The target is a peptidase A1 domain-containing protein from Enterobacteriaceae.

Target sequence: MGLNALKKMGMLWNRAVLLSGAIMLFSGSVFAEKVSCPDVLTINAKNYRMYYADVFVGPPSERASLLPDTDDEMVWTLQDSQDYAKAHNTSMFLVCHYKGTDKTITVRVPVTAKKCTVWFESANNHDHGDCE

Starting minibinder sequence: EERREELKEARKLKKIAEAEAKKEGLSVRPAALYRREEVEDDGKEKYFYFVFWSDDLKKYAEVVVRVDENGNPTITIRPA

All structures and binding effects described here are computational predictions, not experimental measurements.

## Trial 1: Y34F and V51T

The binder mutations Y34F and V51T leave predicted binding about the same, so the starting design remains the baseline, the best design so far. F34 keeps the backbone hydrogen bonds to target S65, and T51 rests against target Y84 as valine does. The tyrosine hydroxyl therefore appears dispensable.

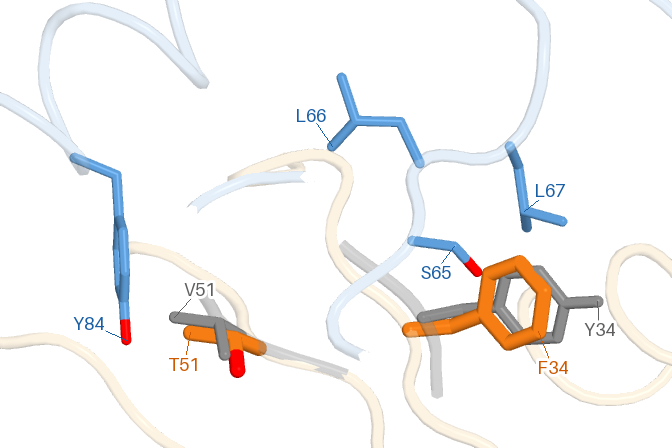
Y34F and V51T, with old side chains in gray, new ones in orange and target S65, L66, L67 and Y84 in blue. Dashes in these pictures mark polar contacts in a single prediction; the discussion ignores those that don't recur across predictions.

## Trial 2: V51W and A80L

V51W with A80L is predicted to weaken binding and is discarded. In the baseline, binder V51 sits against target Y84, while A80 only grazes that region. The variant cannot be placed reliably, but tryptophan may be too large for a site that accepts valine and threonine.

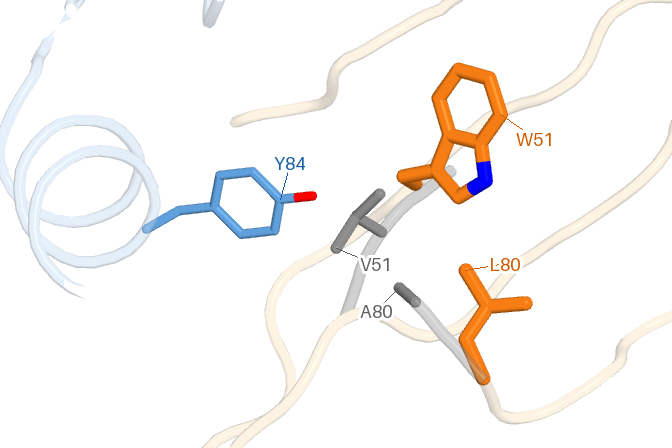
V51W and A80L, shown with target Y84.

## Trial 3: R29Y and Y60S

Combining R29Y and Y60S weakens predicted binding, and the baseline stands. Binder R29 forms a salt bridge with target D80, while Y60 lies against target Y84 and H88 and hydrogen-bonds to the Y84 backbone. The new contacts are uncertain, although tyrosine lacks arginine's charge and serine lacks an aromatic ring's reach.

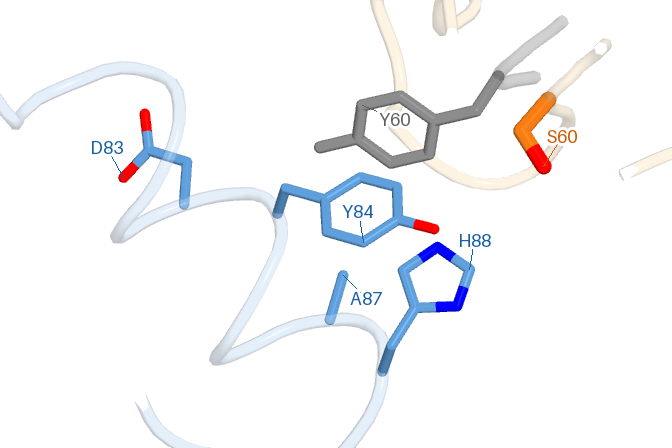
Y60S with target D83, Y84, A87 and H88.

## Trial 4: A32G and L33M

A32G and L33M together are predicted to strengthen binding, and both enter the baseline. Where A32 only brushes the target, G32 makes a backbone hydrogen bond with target L67. M33 retains leucine's contacts with target V57 and Y84 and adds L66, while binder R11 gains a hydrogen bond to the target D69 backbone. Glycine's backbone freedom and methionine's flexibility may let this segment settle more closely, though their contributions cannot be separated.

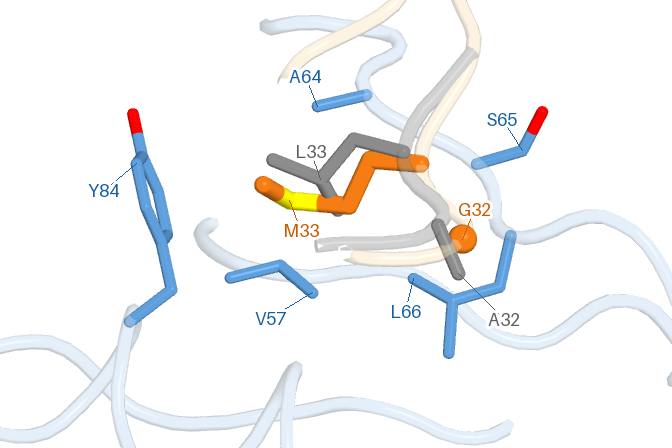
A32G and L33M with target V57, A64, S65, L66 and Y84.

## Trial 5: Y34P and Y60R

Y34P with Y60R is predicted to weaken binding greatly and is rejected. No dependable bound structure emerges. Binder Y34 pairs its strand backbone with target S65, an arrangement that proline, lacking an amide hydrogen, probably disrupts. Y60R also removes the ring that meets target Y84 and H88.

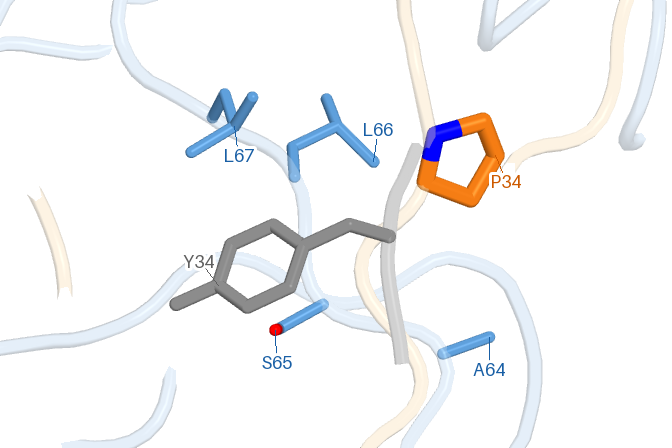
Y34P, laid onto the baseline pose, with target A64, S65, L66 and L67.

## Trial 6: R29K and R36I

With R29K and R36I, predicted binding weakens, so neither is kept. K29 preserves the salt bridge to target D80, and position 36 only skims target R63 before and after. However, binder E37 loses its baseline salt bridge to R63. That loss or lysine's shorter reach may matter, but the contacts offer no clear explanation.

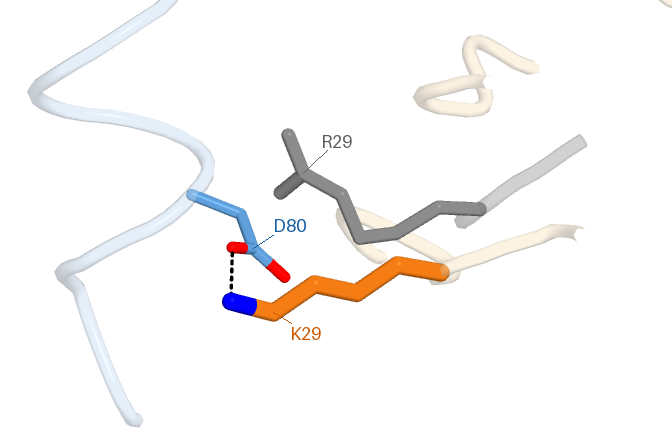
R29K with target D80.

## Trial 7: E37K and Y60R

E37K plus Y60R sharply weakens predicted binding, leaving the baseline unchanged. E37K reverses the charge paired with target R63, and Y60R replaces the ring beside target Y84 and H88. The binder's placement is unresolved, so repulsion and lost packing remain inferences.

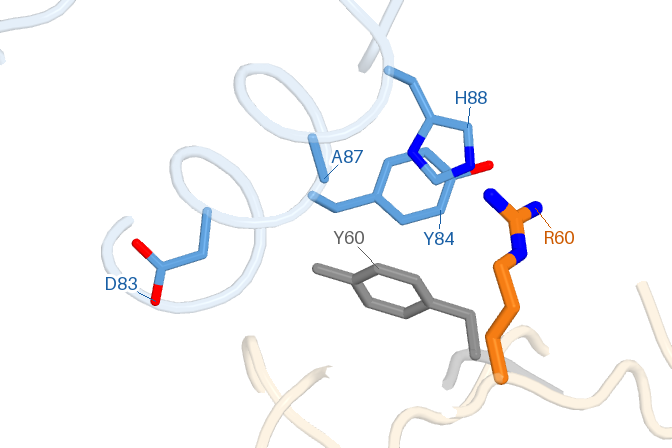
Y60R, laid onto the baseline pose, with target D83, Y84, A87 and H88.

## Trial 8: R4K and R29A

R4K and R29A are predicted to weaken binding and are dropped. The hydrogen bond from binder R4 to the target D71 backbone disappears, as does the salt bridge from R29 to target D80. Neither replacement makes a lasting contact, suggesting that at least one of these polar links is useful.

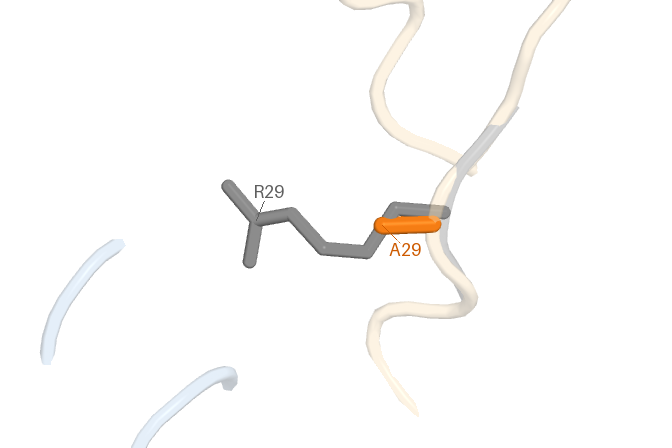
R29A, with the old binder laid onto the new pose and no target residue close enough to draw.

## Trial 9: K14L and A31V

K14L with A31V is predicted to strengthen binding greatly, giving a new baseline. L14 contacts target L67, as lysine does, but offers it an entirely nonpolar partner. In the binder loop, V31 sits against target S81, which alanine scarcely reaches. Better packing at either site may explain the gain, alongside a new hydrogen bond from binder R3 to target S65. The salt bridge between binder E37 and target R63 is lost, so it appears inessential.

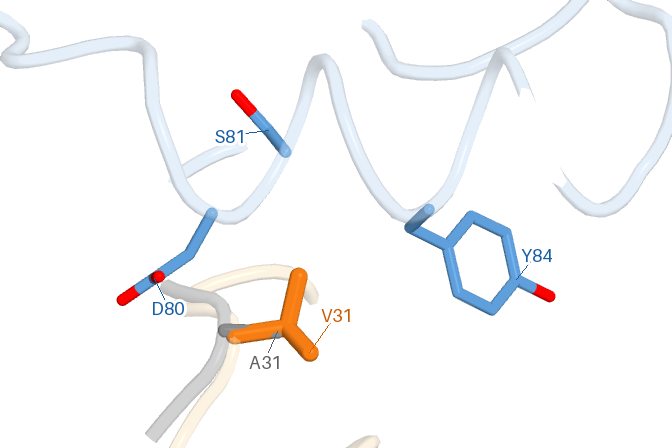
A31V with target D80, S81 and Y84.

## Trial 10: R3F and G32A

Introducing R3F and G32A weakens predicted binding, and both are set aside. F3 exchanges the salt bridge to target D54 and hydrogen bond to S65 for packing against target Y51 and Y52. A32 touches target V57 but loses the backbone bond to L67, and binder M33 loses its contacts with target V57 and Y84. Even a methyl group at position 32 may therefore unsettle this segment.

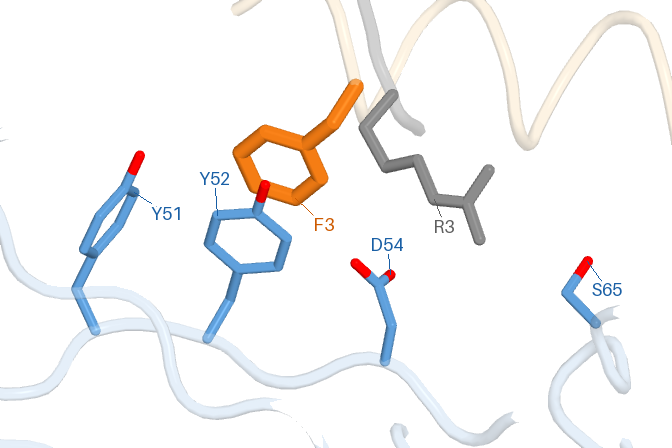
R3F with target Y51, Y52, D54 and S65.

## Trial 11: E1R and M33Y

E1R with M33Y is predicted to weaken binding substantially and is not retained. R1 gains a salt bridge to target D127 and a hydrogen bond to the target Y51 backbone. Y33, however, gives up methionine's packing against target V57 and Y84. Its rigid ring probably fits poorly there, outweighing the new polar contacts.

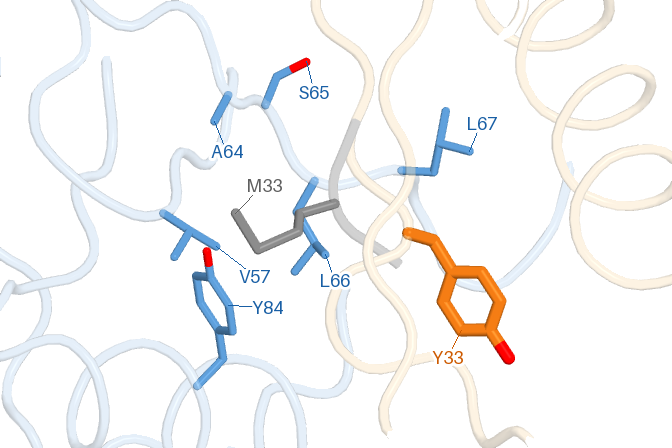
M33Y with target V57, A64, S65, L66, L67 and Y84.

## Trial 12: R11V and R29K

The pair R11V and R29K weakens predicted binding, so the baseline holds. Binder R11 donates hydrogen bonds to the backbone of target P68, D69 and T70 and forms a salt bridge with D71. Valine merely touches D71. Since K29 still pairs with target D80, the lost network is a plausible cause, although R29K may contribute.

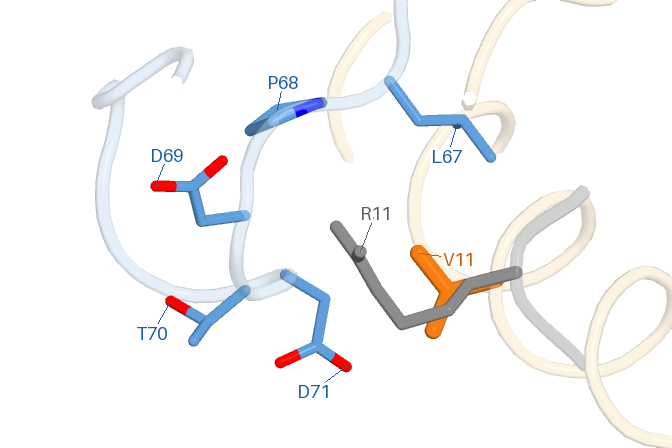
R11V with target L67, P68, D69, T70 and D71.

## Trial 13: L7Y and A80Q

L7Y and A80Q are predicted to strengthen binding and are carried forward. Whereas L7 contacts only target P68 in the baseline, Y7 spans L67, P68 and M74 and hydrogen-bonds to target D54. Tyrosine seems well suited to this nonpolar patch with an acidic edge. Binder A10 now meets target L67 in place of L14. Q80 makes only glancing contact, though its contribution is not isolated.

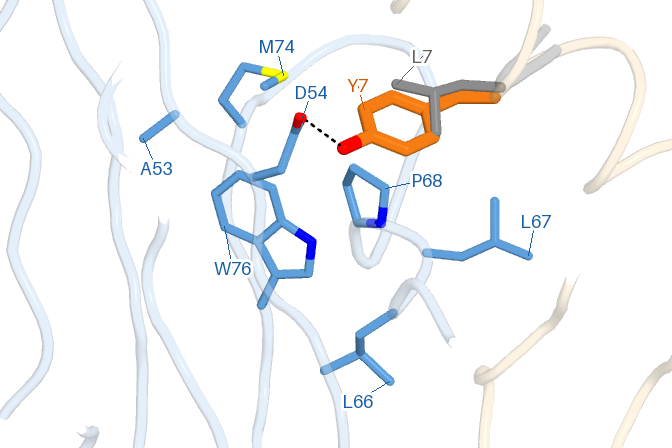
L7Y with target residues including D54, L67, P68 and M74.

## Trial 14: A21V and E45A

Together, A21V and E45A weaken predicted binding severely and are discarded. Neither original residue contacts the target steadily, and the variant has no reliable placement, so contacts do not explain the result. A branched valine in the helix might disturb the binder's own fold.

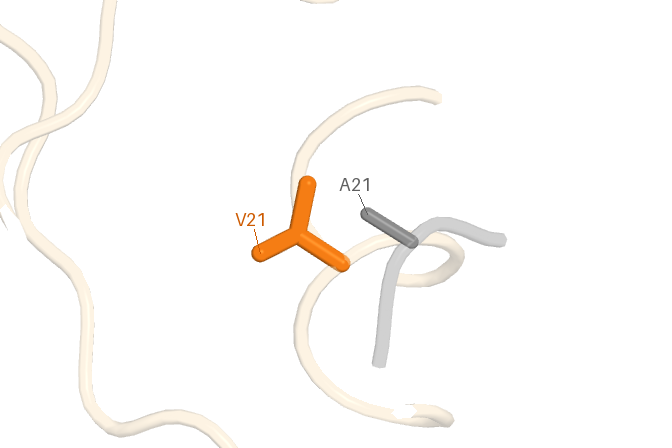
A21V, with no target residue near enough to draw.

## Trial 15: R3H and R11K

R3H with R11K makes little difference to predicted binding, and the baseline is retained. K11 reproduces arginine's hydrogen bonds to the target backbone and its salt bridge to D71, suggesting that either long, cationic side chain serves. H3 trades contacts with target D54 and S65 for packing and a hydrogen bond with target Y52.

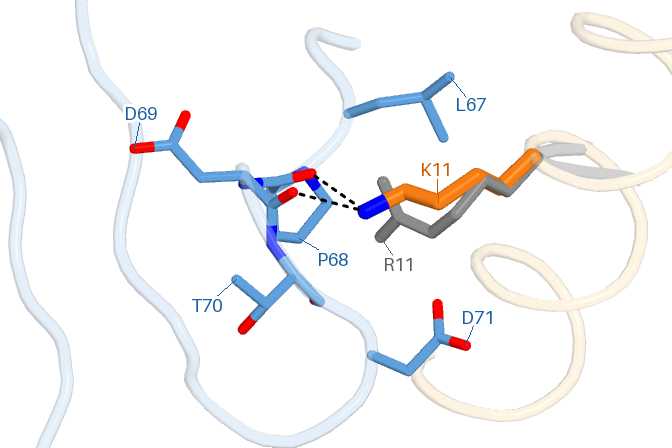
R11K with target L67, P68, D69, T70 and D71.

## Trial 16: A10E and M33Q

A10E and M33Q are predicted to weaken binding greatly, and neither is adopted. E10 largely loses alanine's contact with target L67 and brings a charge near that nonpolar residue. Q33 still meets target V57 and Y84, but shielding its amide from water may be costly.

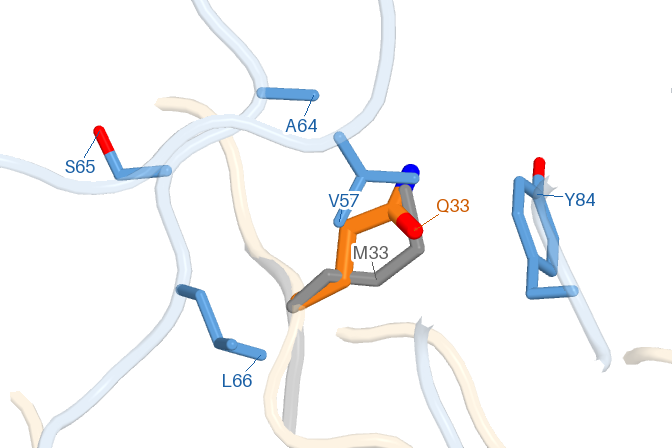
M33Q with target V57, A64, S65, L66 and Y84.

## Trial 17: R11H and M33E

With R11H and M33E, predicted binding weakens sharply, and the variant is rejected. H11 keeps hydrogen bonds to the backbone of target P68 and T70 but loses the D69 bond and the D71 salt bridge. E33 stays against target V57 and Y84 and adds a hydrogen bond to Y84, which probably cannot repay placing a charge in nonpolar surroundings.

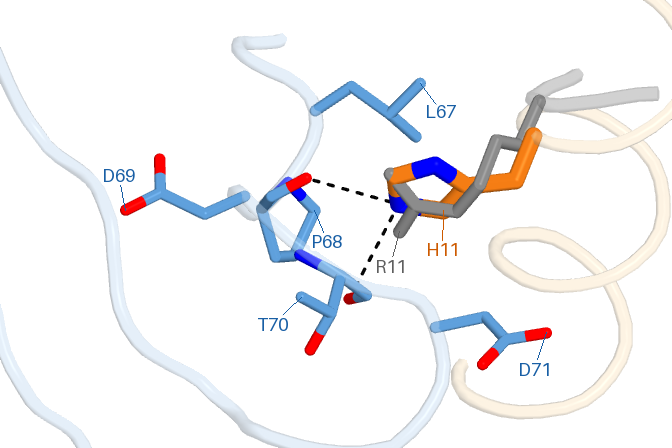
R11H with target L67, P68, D69, T70 and D71.

## Trial 18: V31I and Y34H

V31I with Y34H is predicted to weaken binding and is not kept. The larger I31 shifts from target S81 to D80 and Y84. H34 preserves the backbone pairing and adds hydrogen bonds to target S65, but binder R3 loses its bond to that serine and binder A10 leaves target L67. These rearrangements may cost more than the new bonds provide.

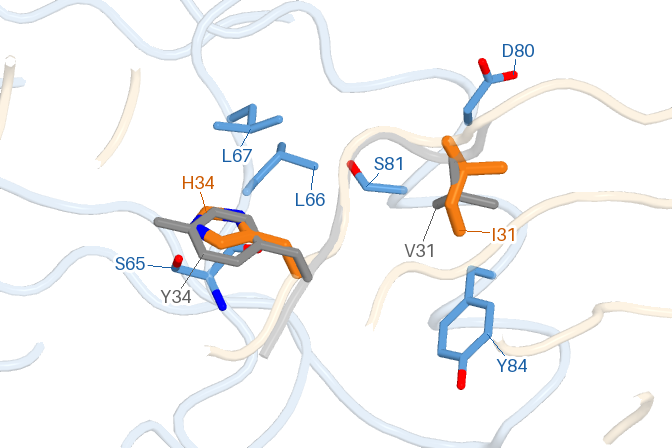
V31I and Y34H with target S65, L66, L67, D80, S81 and Y84.

## The final design and the target's preferences

The best design is that of trial 13, which carries L7Y, K14L, A31V, A32G, L33M and A80Q and is predicted to bind far more strongly than the starting design.

Final sequence: EERREEYKEARKLLKIAEAEAKKEGLSVRPVGMYRREEVEDDGKEKYFYFVFWSDDLKKYAEVVVRVDENGNPTITIRPQ

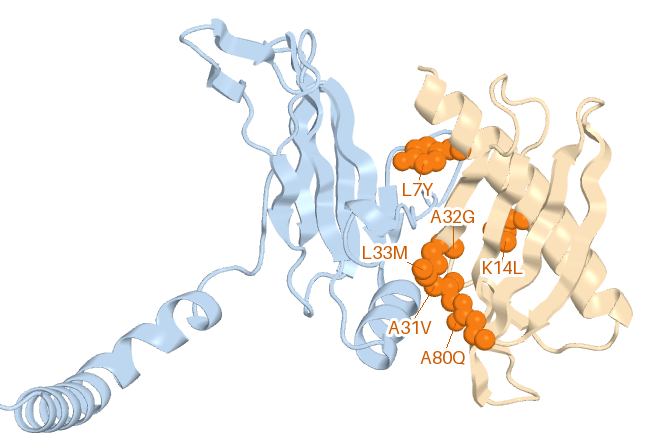
The final complex, with the target in pale blue, the binder in pale orange and side chains that differ from the start as orange spheres.

Because the mutations come in pairs, preferences at single positions are inferences. On the binder helix, the predictions favor tyrosine at 7 for the patch around target P68, nonpolar residues at 10 and 14 near target L67, and arginine or lysine at 11 for the target loop from P68 to D71.

In the binder's central segment, they favor arginine at 29 opposite target D80, valine at 31, glycine at 32 for backbone bonding to target L67, and flexible, nonpolar methionine at 33 against target V57 and Y84. Tyrosine or phenylalanine at 34 maintains the pairing with target S65, while a compact residue at 51 and tyrosine at 60 complete the packing around target Y84.

The predictions disfavor polar or aromatic replacements at binder position 33, an acidic residue at 10, loss of the positive charge at 11, proline at 34, bulk at 51 and removal of the ring at 60. Additional polar contacts do not appear to compensate when the central nonpolar packing is compromised.